# Substitutions in a nanobody designed against a DUF2794 domain-containing protein

The starting design was a 126-residue nanobody (VHH) modeled against a DUF2794 domain-containing protein from Alphaproteobacteria, with its three complementarity-determining regions (CDRs) set against a helix and a neighboring strand. All structures described here were computed models of the complex, and all binding outcomes were predictions drawn from them rather than measurements.

Target sequence: MARLPPEDAVSQPPRRTIFFDRRELGAILSAYGRGVAQGDWKDYAMDALSDRALFSIYRRASENPLYQIEKRPELANRQGAWAILSAQGMVLRRGRDLATLLRFFDRKRFALIGE

Starting design: EVQLVESGGGVVQPGGSLRLSCAASGFTFELYRMYWYRQAAGIERELIASIAIFSSPKYVKSVKGRFTISRDNSENTMYLQMNSLRAEDTGLYYCAKGKTPGSLDGFAPPEAMDYWGQGTLVTVSS

Structure prediction before any mutation:
């Protein structure tokens, strides 16, 4: 397509394709709200990317995220579509079931001991 | 389609109060930080306040203590309670939606917004 863009928007790449559905968002926001109530978490951000969706958890808006909750459907048949990532991007936990994965935050063992 | 509709503007004397509303539709309201801006004649839109779920409201210094932002996610509506109004509060008041969901960017510039309401006029005059 050499001419100025007719409907060439079709070749225009990106649209976000991986997102959290309503049930998944409900579970994530419930876990997030508990972290906020405990005073540990202050802000969140969400990203929908071509291969994954991210929910980022912050202690302060001006800092790097403390954690990210990641949905990668391509891994569903391997170690699982769901992961919790550290501030450095390391996988702290991966699993197939979101509710089970979110219990990671309920155990408290990820606190300062692992510093 | 995203729509933002402001209401509640009017004429009020100095020292008076007004409550603005912003009715939102066409997106998952609760996931987004929402913003109030105002524009006086001859100047750029200026941020007033913003609010996100599970986060403390943010205010610019000129309105802190006089204005209170709130939201009702079940009604997809944001509010601005304006007390102790001054002549310099006169202007067109807009609600705005940020481009991405989240609670970050409490003091985002207008360029970070993807949708704006049409505005509701507030006139503070004696």
């Amino acid at each position: 397509m050499a001419r100025l863009p007719p409907e060439d928007a079709v070749s225009q790449p990106p649209r976000r394709t991986i997102f959290f559905d309503r049930r998944e968002l409900g579970a994530i926001l419930s876990a997030y709200g508990r972290g906020v109530a405990q005073g540990d978490w202050k802000d969140y951000a969400m990203d929908a990317l071509s291969d994954r969706a991210l929910f980022s958890i912050y202690r302060r808006a001006s800092e790097n995220p403390l954690y990210q909750i990641e949905k990668r459907p391509e891994l569903a048949n391997r170690q699982g579509a769901w992961a919790i990532l550290s501030a450095q991007g390391m996988v702290l936990r991966r699993g197939r079931d979101l509710a089970t994965l979110l219990r990671f935050f309920d155990r408290k063992r990820f606190a300062l001991i692992g510093e | 389609e995203v729509q933002l509709v402001e209401s509640g503007g009017g004429v009020v004397q100095p020292g008076g109060s007004l409550r603005l509303s912003c009715a939102a539709s066409g997106f998952t309201f609760e996931l987004y930080r929402m913003y109030w801006y105002r524009q006086a004649a001859g100047i750029e839109r200026e941020l007033i306040a913003s609010i996100a779920i599970f986060s403390s409201p943010k205010y610019v210094k000129s309105v802190k203590g006089r204005f209170t932002i709130s939201r009702d996610n079940s009604e997809n509506t944001m509010y601005l309670q304006m007390n102790s109004l001054r002549a310099e509060d006169t202007g067109l008041y807009y609600c705005a939606k940020g481009k991405t969901p989240g609670s970050l960017d409490g003091f985002a510039p207008p360029e970070a917004m993807d949708y704006w309401g049409q505005g509701t006029l507030v006139t503070v005059s004696s």

Residues were numbered sequentially along each chain, not by an antibody scheme. In CDR1, Leu31 lay against target Leu29 and made a backbone hydrogen bond to target Tyr44. In CDR2, Ile53 rested on that tyrosine, while Phe54 covered Tyr32, Gly33 and Val36 of the target helix. CDR3 followed the strand: Pro101 met target Met46, Ser103 hydrogen-bonded to target Asp43 and the Tyr44 backbone, and Leu104 contacted target Asp43, Ala45, Tyr58 and Ala61. Each mutant was made from, and compared with, the best design up to that point, termed the working design.

(1) The Arg33→His + Ile53→Leu + Ser103→Gly mutant was predicted to be a far weaker binder than the working design. Binder Arg33 had only grazed target Asp43, whereas Ile53 and Ser103 both engaged target Tyr44. Glycine removed the serine's hydrogen-bonding hydroxyl, a plausible cost, but the mutant could not be placed reliably and the three effects were not separated.

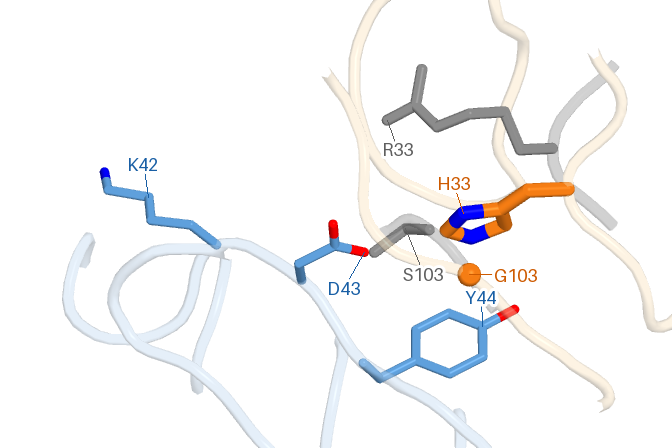
Ser103→Gly and Arg33→His near target Lys42, Asp43 and Tyr44, with old side chains in gray, new ones in orange and target residues in blue. Dashes in these pictures mark polar contacts in a single prediction; a bond that most other predictions lack is treated as absent in the text.

(2) Ile53→Glu was modeled next, and it appeared to impair binding severely. No dependable pose emerged. The isoleucine had supplied a nonpolar surface to target Tyr44, and a carboxylate there would probably be costly to strip of water.

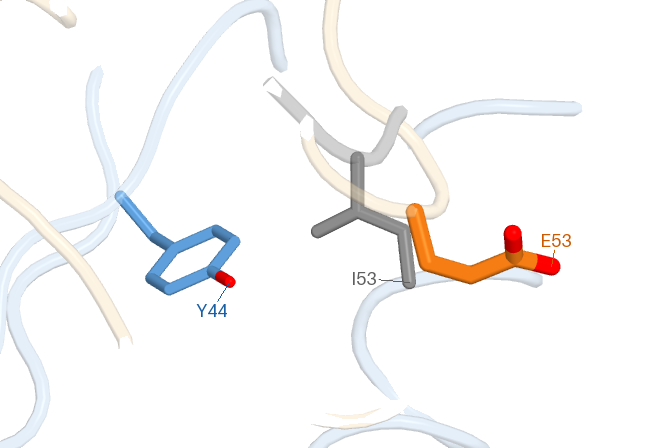
Ile53→Glu beside target Tyr44.

(3) The Ser103→Gln substitution seemed to hurt predicted binding greatly. Serine had hydrogen-bonded at close range to target Asp43 and the Tyr44 backbone. Glutamine is also polar but was presumably too long for that space, although its placement remained uncertain.

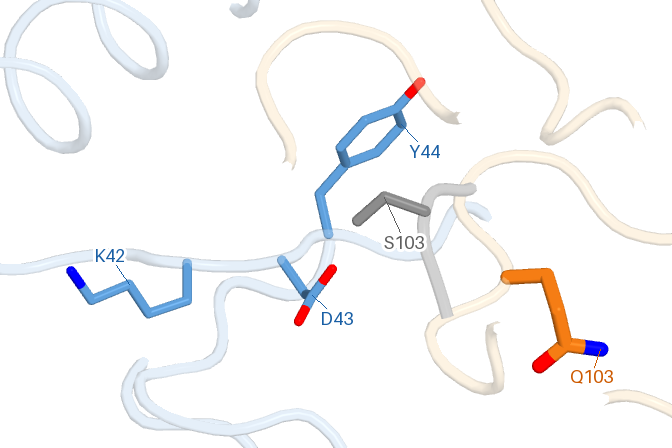
Ser103→Gln, overlaid on the earlier pose, near target Lys42, Asp43 and Tyr44.

(4) Leu31→Trp + Tyr32→Gly + Ile53→Phe was introduced, and the computed outcome was a steep decline in binding. The complex was poorly defined. Aromatic rings may have crowded target Leu29 and Tyr44, where aliphatic groups had fitted, and replacing binder Tyr32, itself a marginal contact, with glycine may have loosened CDR1.

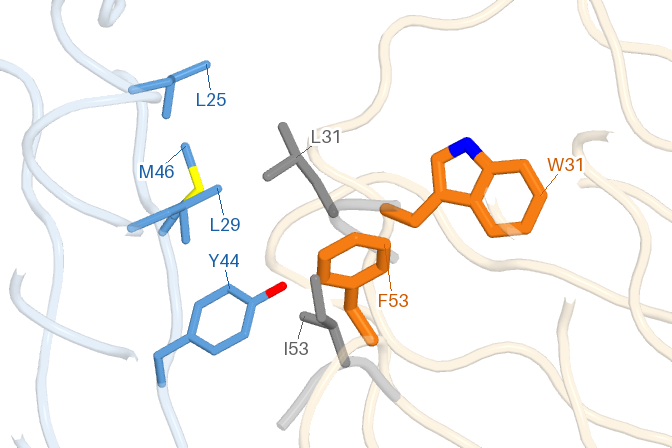
Leu31→Trp and Ile53→Phe, overlaid on the earlier pose, near target Leu25, Leu29, Tyr44 and Met46.

(5) The Pro101→Val mutant was expected to bind much more weakly than the working design. Proline had rested on target Met46, and valine gave no trustworthy pose. Since valine is also nonpolar, its branching next to the backbone may have been the difficulty.

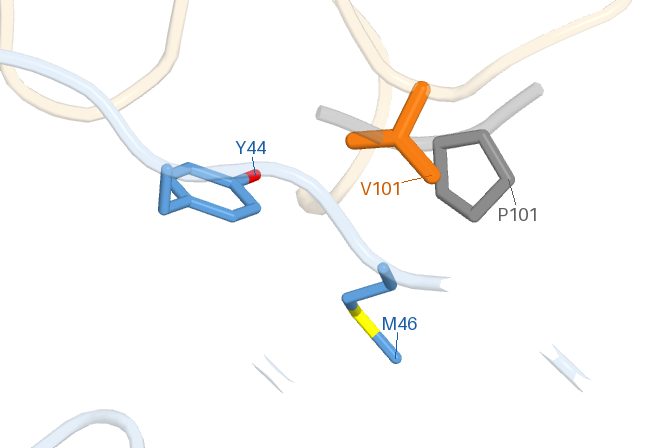
Pro101→Val, overlaid on the earlier pose, near target Tyr44 and Met46.

(6) When Gly102→Leu was modeled, it appeared to weaken binding sharply. The glycine had only brushed target Tyr44 and Ala45, yet the mutant could not be positioned with confidence. There was probably little room for a large side chain where CDR3 ran along the strand.

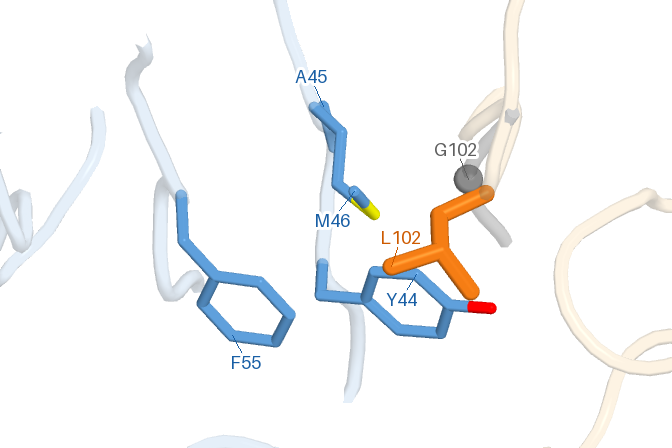
Gly102→Leu, overlaid on the earlier pose, near target Tyr44, Ala45, Met46 and Phe55.

(7) The Leu31→Val + Thr100→Asn + Leu104→Ile combination seemed to help predicted binding, and it became the working design. Val31 kept the contact with target Leu29 and the bond to Tyr44 while adding Leu25 and Met46, and binder Glu30 now met Leu29 too. The shorter valine may have let CDR1 settle into this nonpolar patch, though its effect was not isolated. Position 100 made no lasting contact before or after, and Ile104 lost target Ala45.

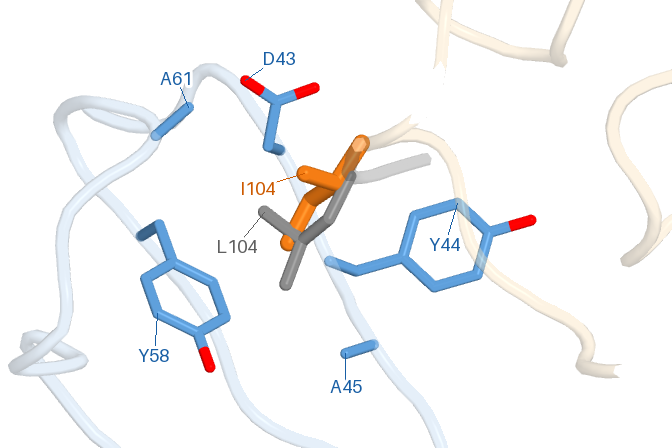
Leu104→Ile among target Asp43, Tyr44, Ala45, Tyr58 and Ala61.

(8) The reversion Ile104→Leu was made, and the predicted outcome was an improvement in binding, which was carried forward. Leucine touched target Asp43 and Ala61 but, in this model, lacked the isoleucine's contact with Tyr58. The contacts therefore did not explain the gain.

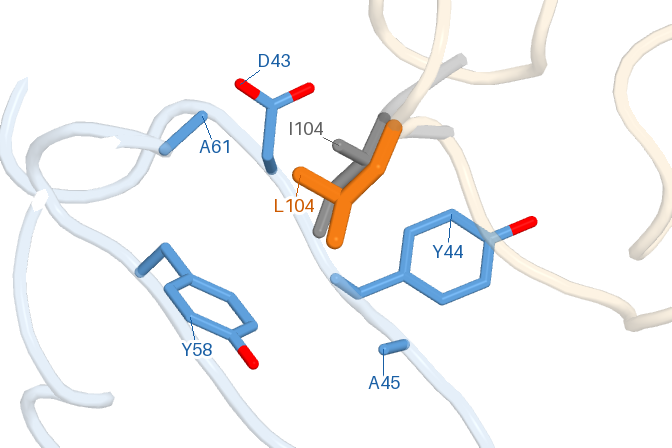
Ile104→Leu among target Asp43, Tyr44, Ala45, Tyr58 and Ala61.

(9) The Val31→Ile mutant was computed to be a weaker binder than the working design. In this comparison both residues contacted target Leu25 and Met46 and kept the backbone bond to Tyr44. The unchanged contacts offered no explanation, although the extra carbon may have strained a snug fit.

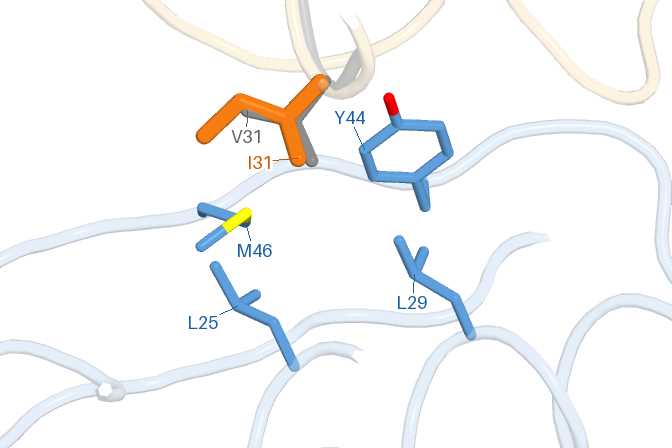
Val31→Ile near target Leu25, Leu29, Tyr44 and Met46.

(10) Asn100→Arg + Pro101→Ala + Gly106→Pro was modeled, and it appeared to enhance binding greatly, so all three substitutions entered the working design. Whereas Asn100 had no stable partner, Arg100 lay across target Ala45 and formed a salt bridge with Asp47. Ala101 retained the contact with target Met46 and showed a backbone hydrogen bond to it, and binder Ile53 gained target Leu29. Position 106 still made no steady contact, so any contribution from proline was probably indirect, such as stiffening the loop.

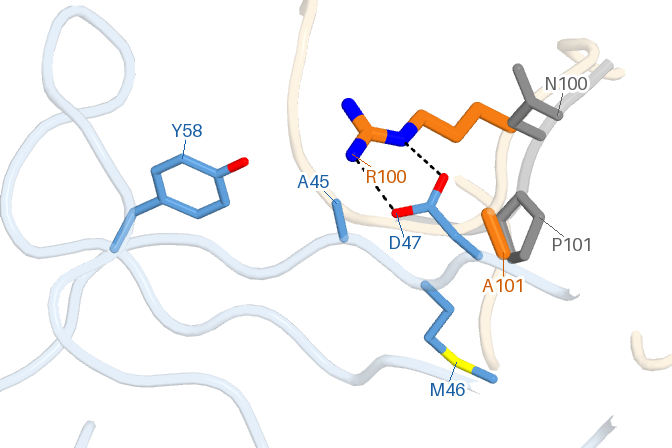
Pro101→Ala and Asn100→Arg near target Ala45, Met46, Asp47 and Tyr58.

(11) The Glu30→Met + Ala101→Leu + Leu104→Trp combination seemed to hurt predicted binding badly, leaving no credible pose. Binder Glu30 had been peripheral, but Ala101 sat against target Met46, and Leu104 against target Asp43, Tyr58 and Ala61. Added bulk at either site could have pushed CDR3 off the strand.

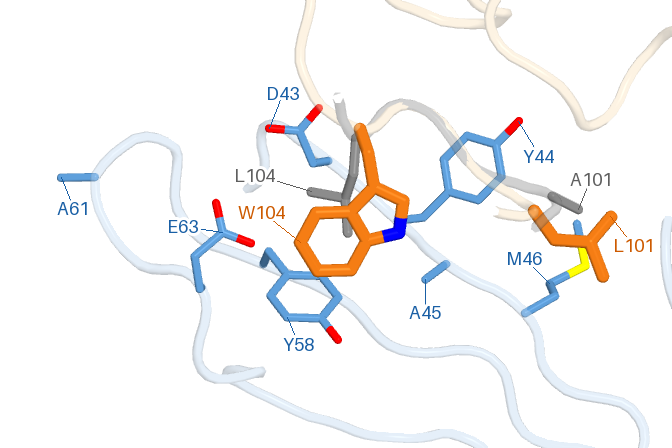
Leu104→Trp and Ala101→Leu near target Asp43, Met46, Tyr58 and Ala61.

(12) Phe54→Gly + Ser55→Gly + Arg100→Gly was introduced, and the predicted result was a large decline in binding, with the binder's position unresolved. The substitutions removed both the ring covering the target helix and the salt bridge to target Asp47. Either loss, or the flexibility of the new glycines, probably mattered more than the faint contact of binder Ser55 with target Lys42 and Asp43.

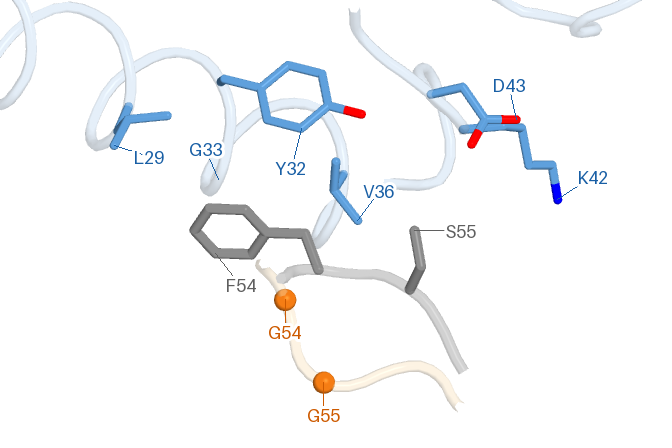
Phe54→Gly and Ser55→Gly, overlaid on the earlier pose, near target Tyr32, Gly33, Val36, Lys42 and Asp43.

(13) The Arg100→Tyr mutant was predicted to bind more weakly than the working design. Tyrosine kept neither the contact with target Ala45 nor the salt bridge to Asp47, and a contact gained between binder Glu30 and target Leu29 did not compensate. This single substitution suggested that arginine's reach and positive charge, rather than bulk alone, suited the site.

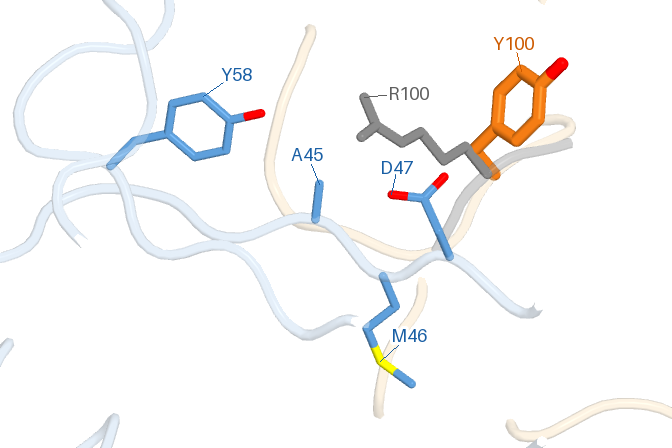
Arg100→Tyr near target Ala45, Met46, Asp47 and Tyr58.

(14) Ala101→Pro was modeled, and it appeared to leave binding essentially unaffected, so alanine was retained. Both residues contacted target Met46 and hydrogen-bonded to its backbone, presumably through their carbonyl, since proline has no amide hydrogen. Alanine was thus unlikely to have driven the gain in mutant 10.

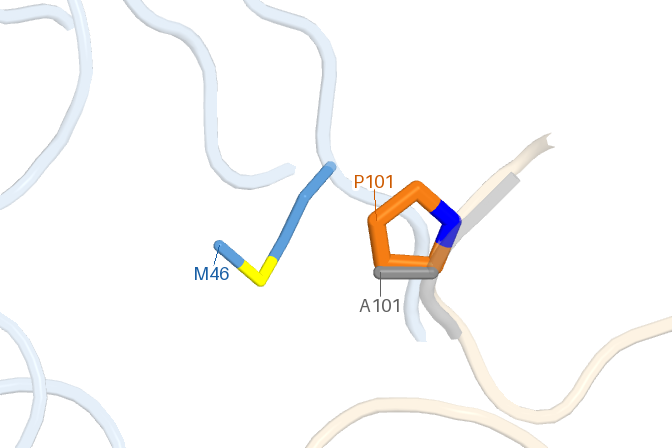
Ala101→Pro beside target Met46.

(15) The Tyr32→Trp + Arg100→Met + Ser103→Arg combination seemed to do great harm to predicted binding, and no reliable complex was obtained. Binder Tyr32 had scarcely touched target Tyr44. Methionine could not form the salt bridge to target Asp47, and Arg103, despite a charge complementary to target Asp43, was probably too large for the serine's place. The individual contributions remained unknown.

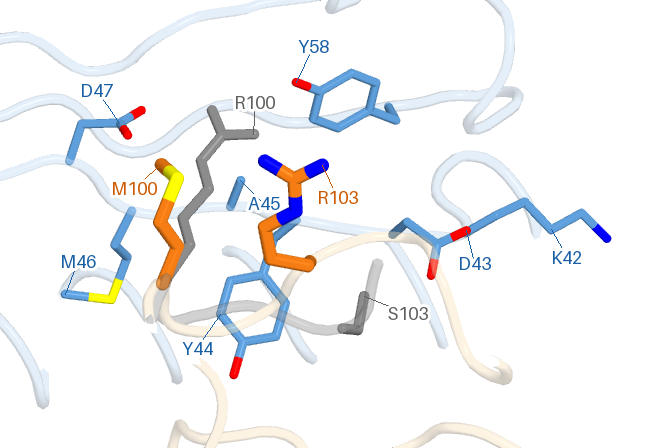
Ser103→Arg and Arg100→Met, overlaid on the earlier pose, near target Asp43, Tyr44, Ala45 and Asp47.

The best design of the series was mutant 10, which differed from the start by Leu31→Val + Thr100→Arg + Pro101→Ala + Gly106→Pro. It was predicted to bind far better than the starting design, and its interface was modeled with confidence.

Final design: EVQLVESGGGVVQPGGSLRLSCAASGFTFEVYRMYWYRQAAGIERELIASIAIFSSPKYVKSVKGRFTISRDNSENTMYLQMNSLRAEDTGLYYCAKGKRAGSLDPFAPPEAMDYWGQGTLVTVSS

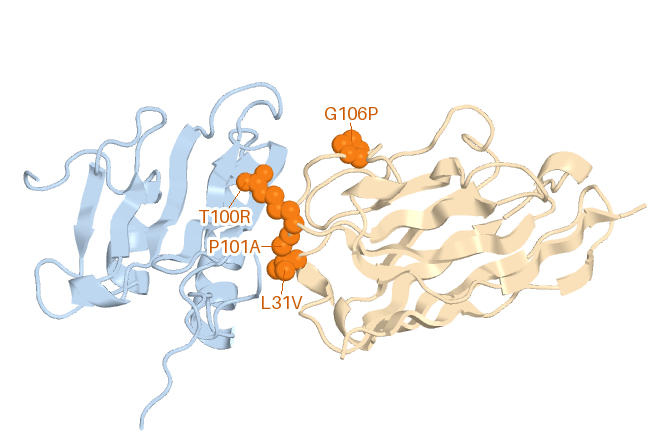
The final complex, with the target in pale blue, the binder in pale orange and the side chains that differ from the start as orange spheres.

Overall, the predictions favored a binder that followed the target strand from Asp43 to Asp47 closely and covered the adjacent helix with nonpolar groups. In CDR3 this meant arginine at 100 to pair with target Asp47, compact alanine or proline at 101 against Met46, glycine at 102, serine at 103 to hydrogen-bond with Asp43 and Tyr44, and leucine rather than isoleucine at 104. In the other loops, the favored design had a small aliphatic valine at 31 against target Leu25 and Met46, isoleucine at 53 against Leu29 and Tyr44, and phenylalanine at 54 over the helix, although the last was never varied alone. The predictions disfavored a negative charge at 53, loss of the positive charge at 100, and longer or more branched side chains at 101 to 103, where the two backbones met.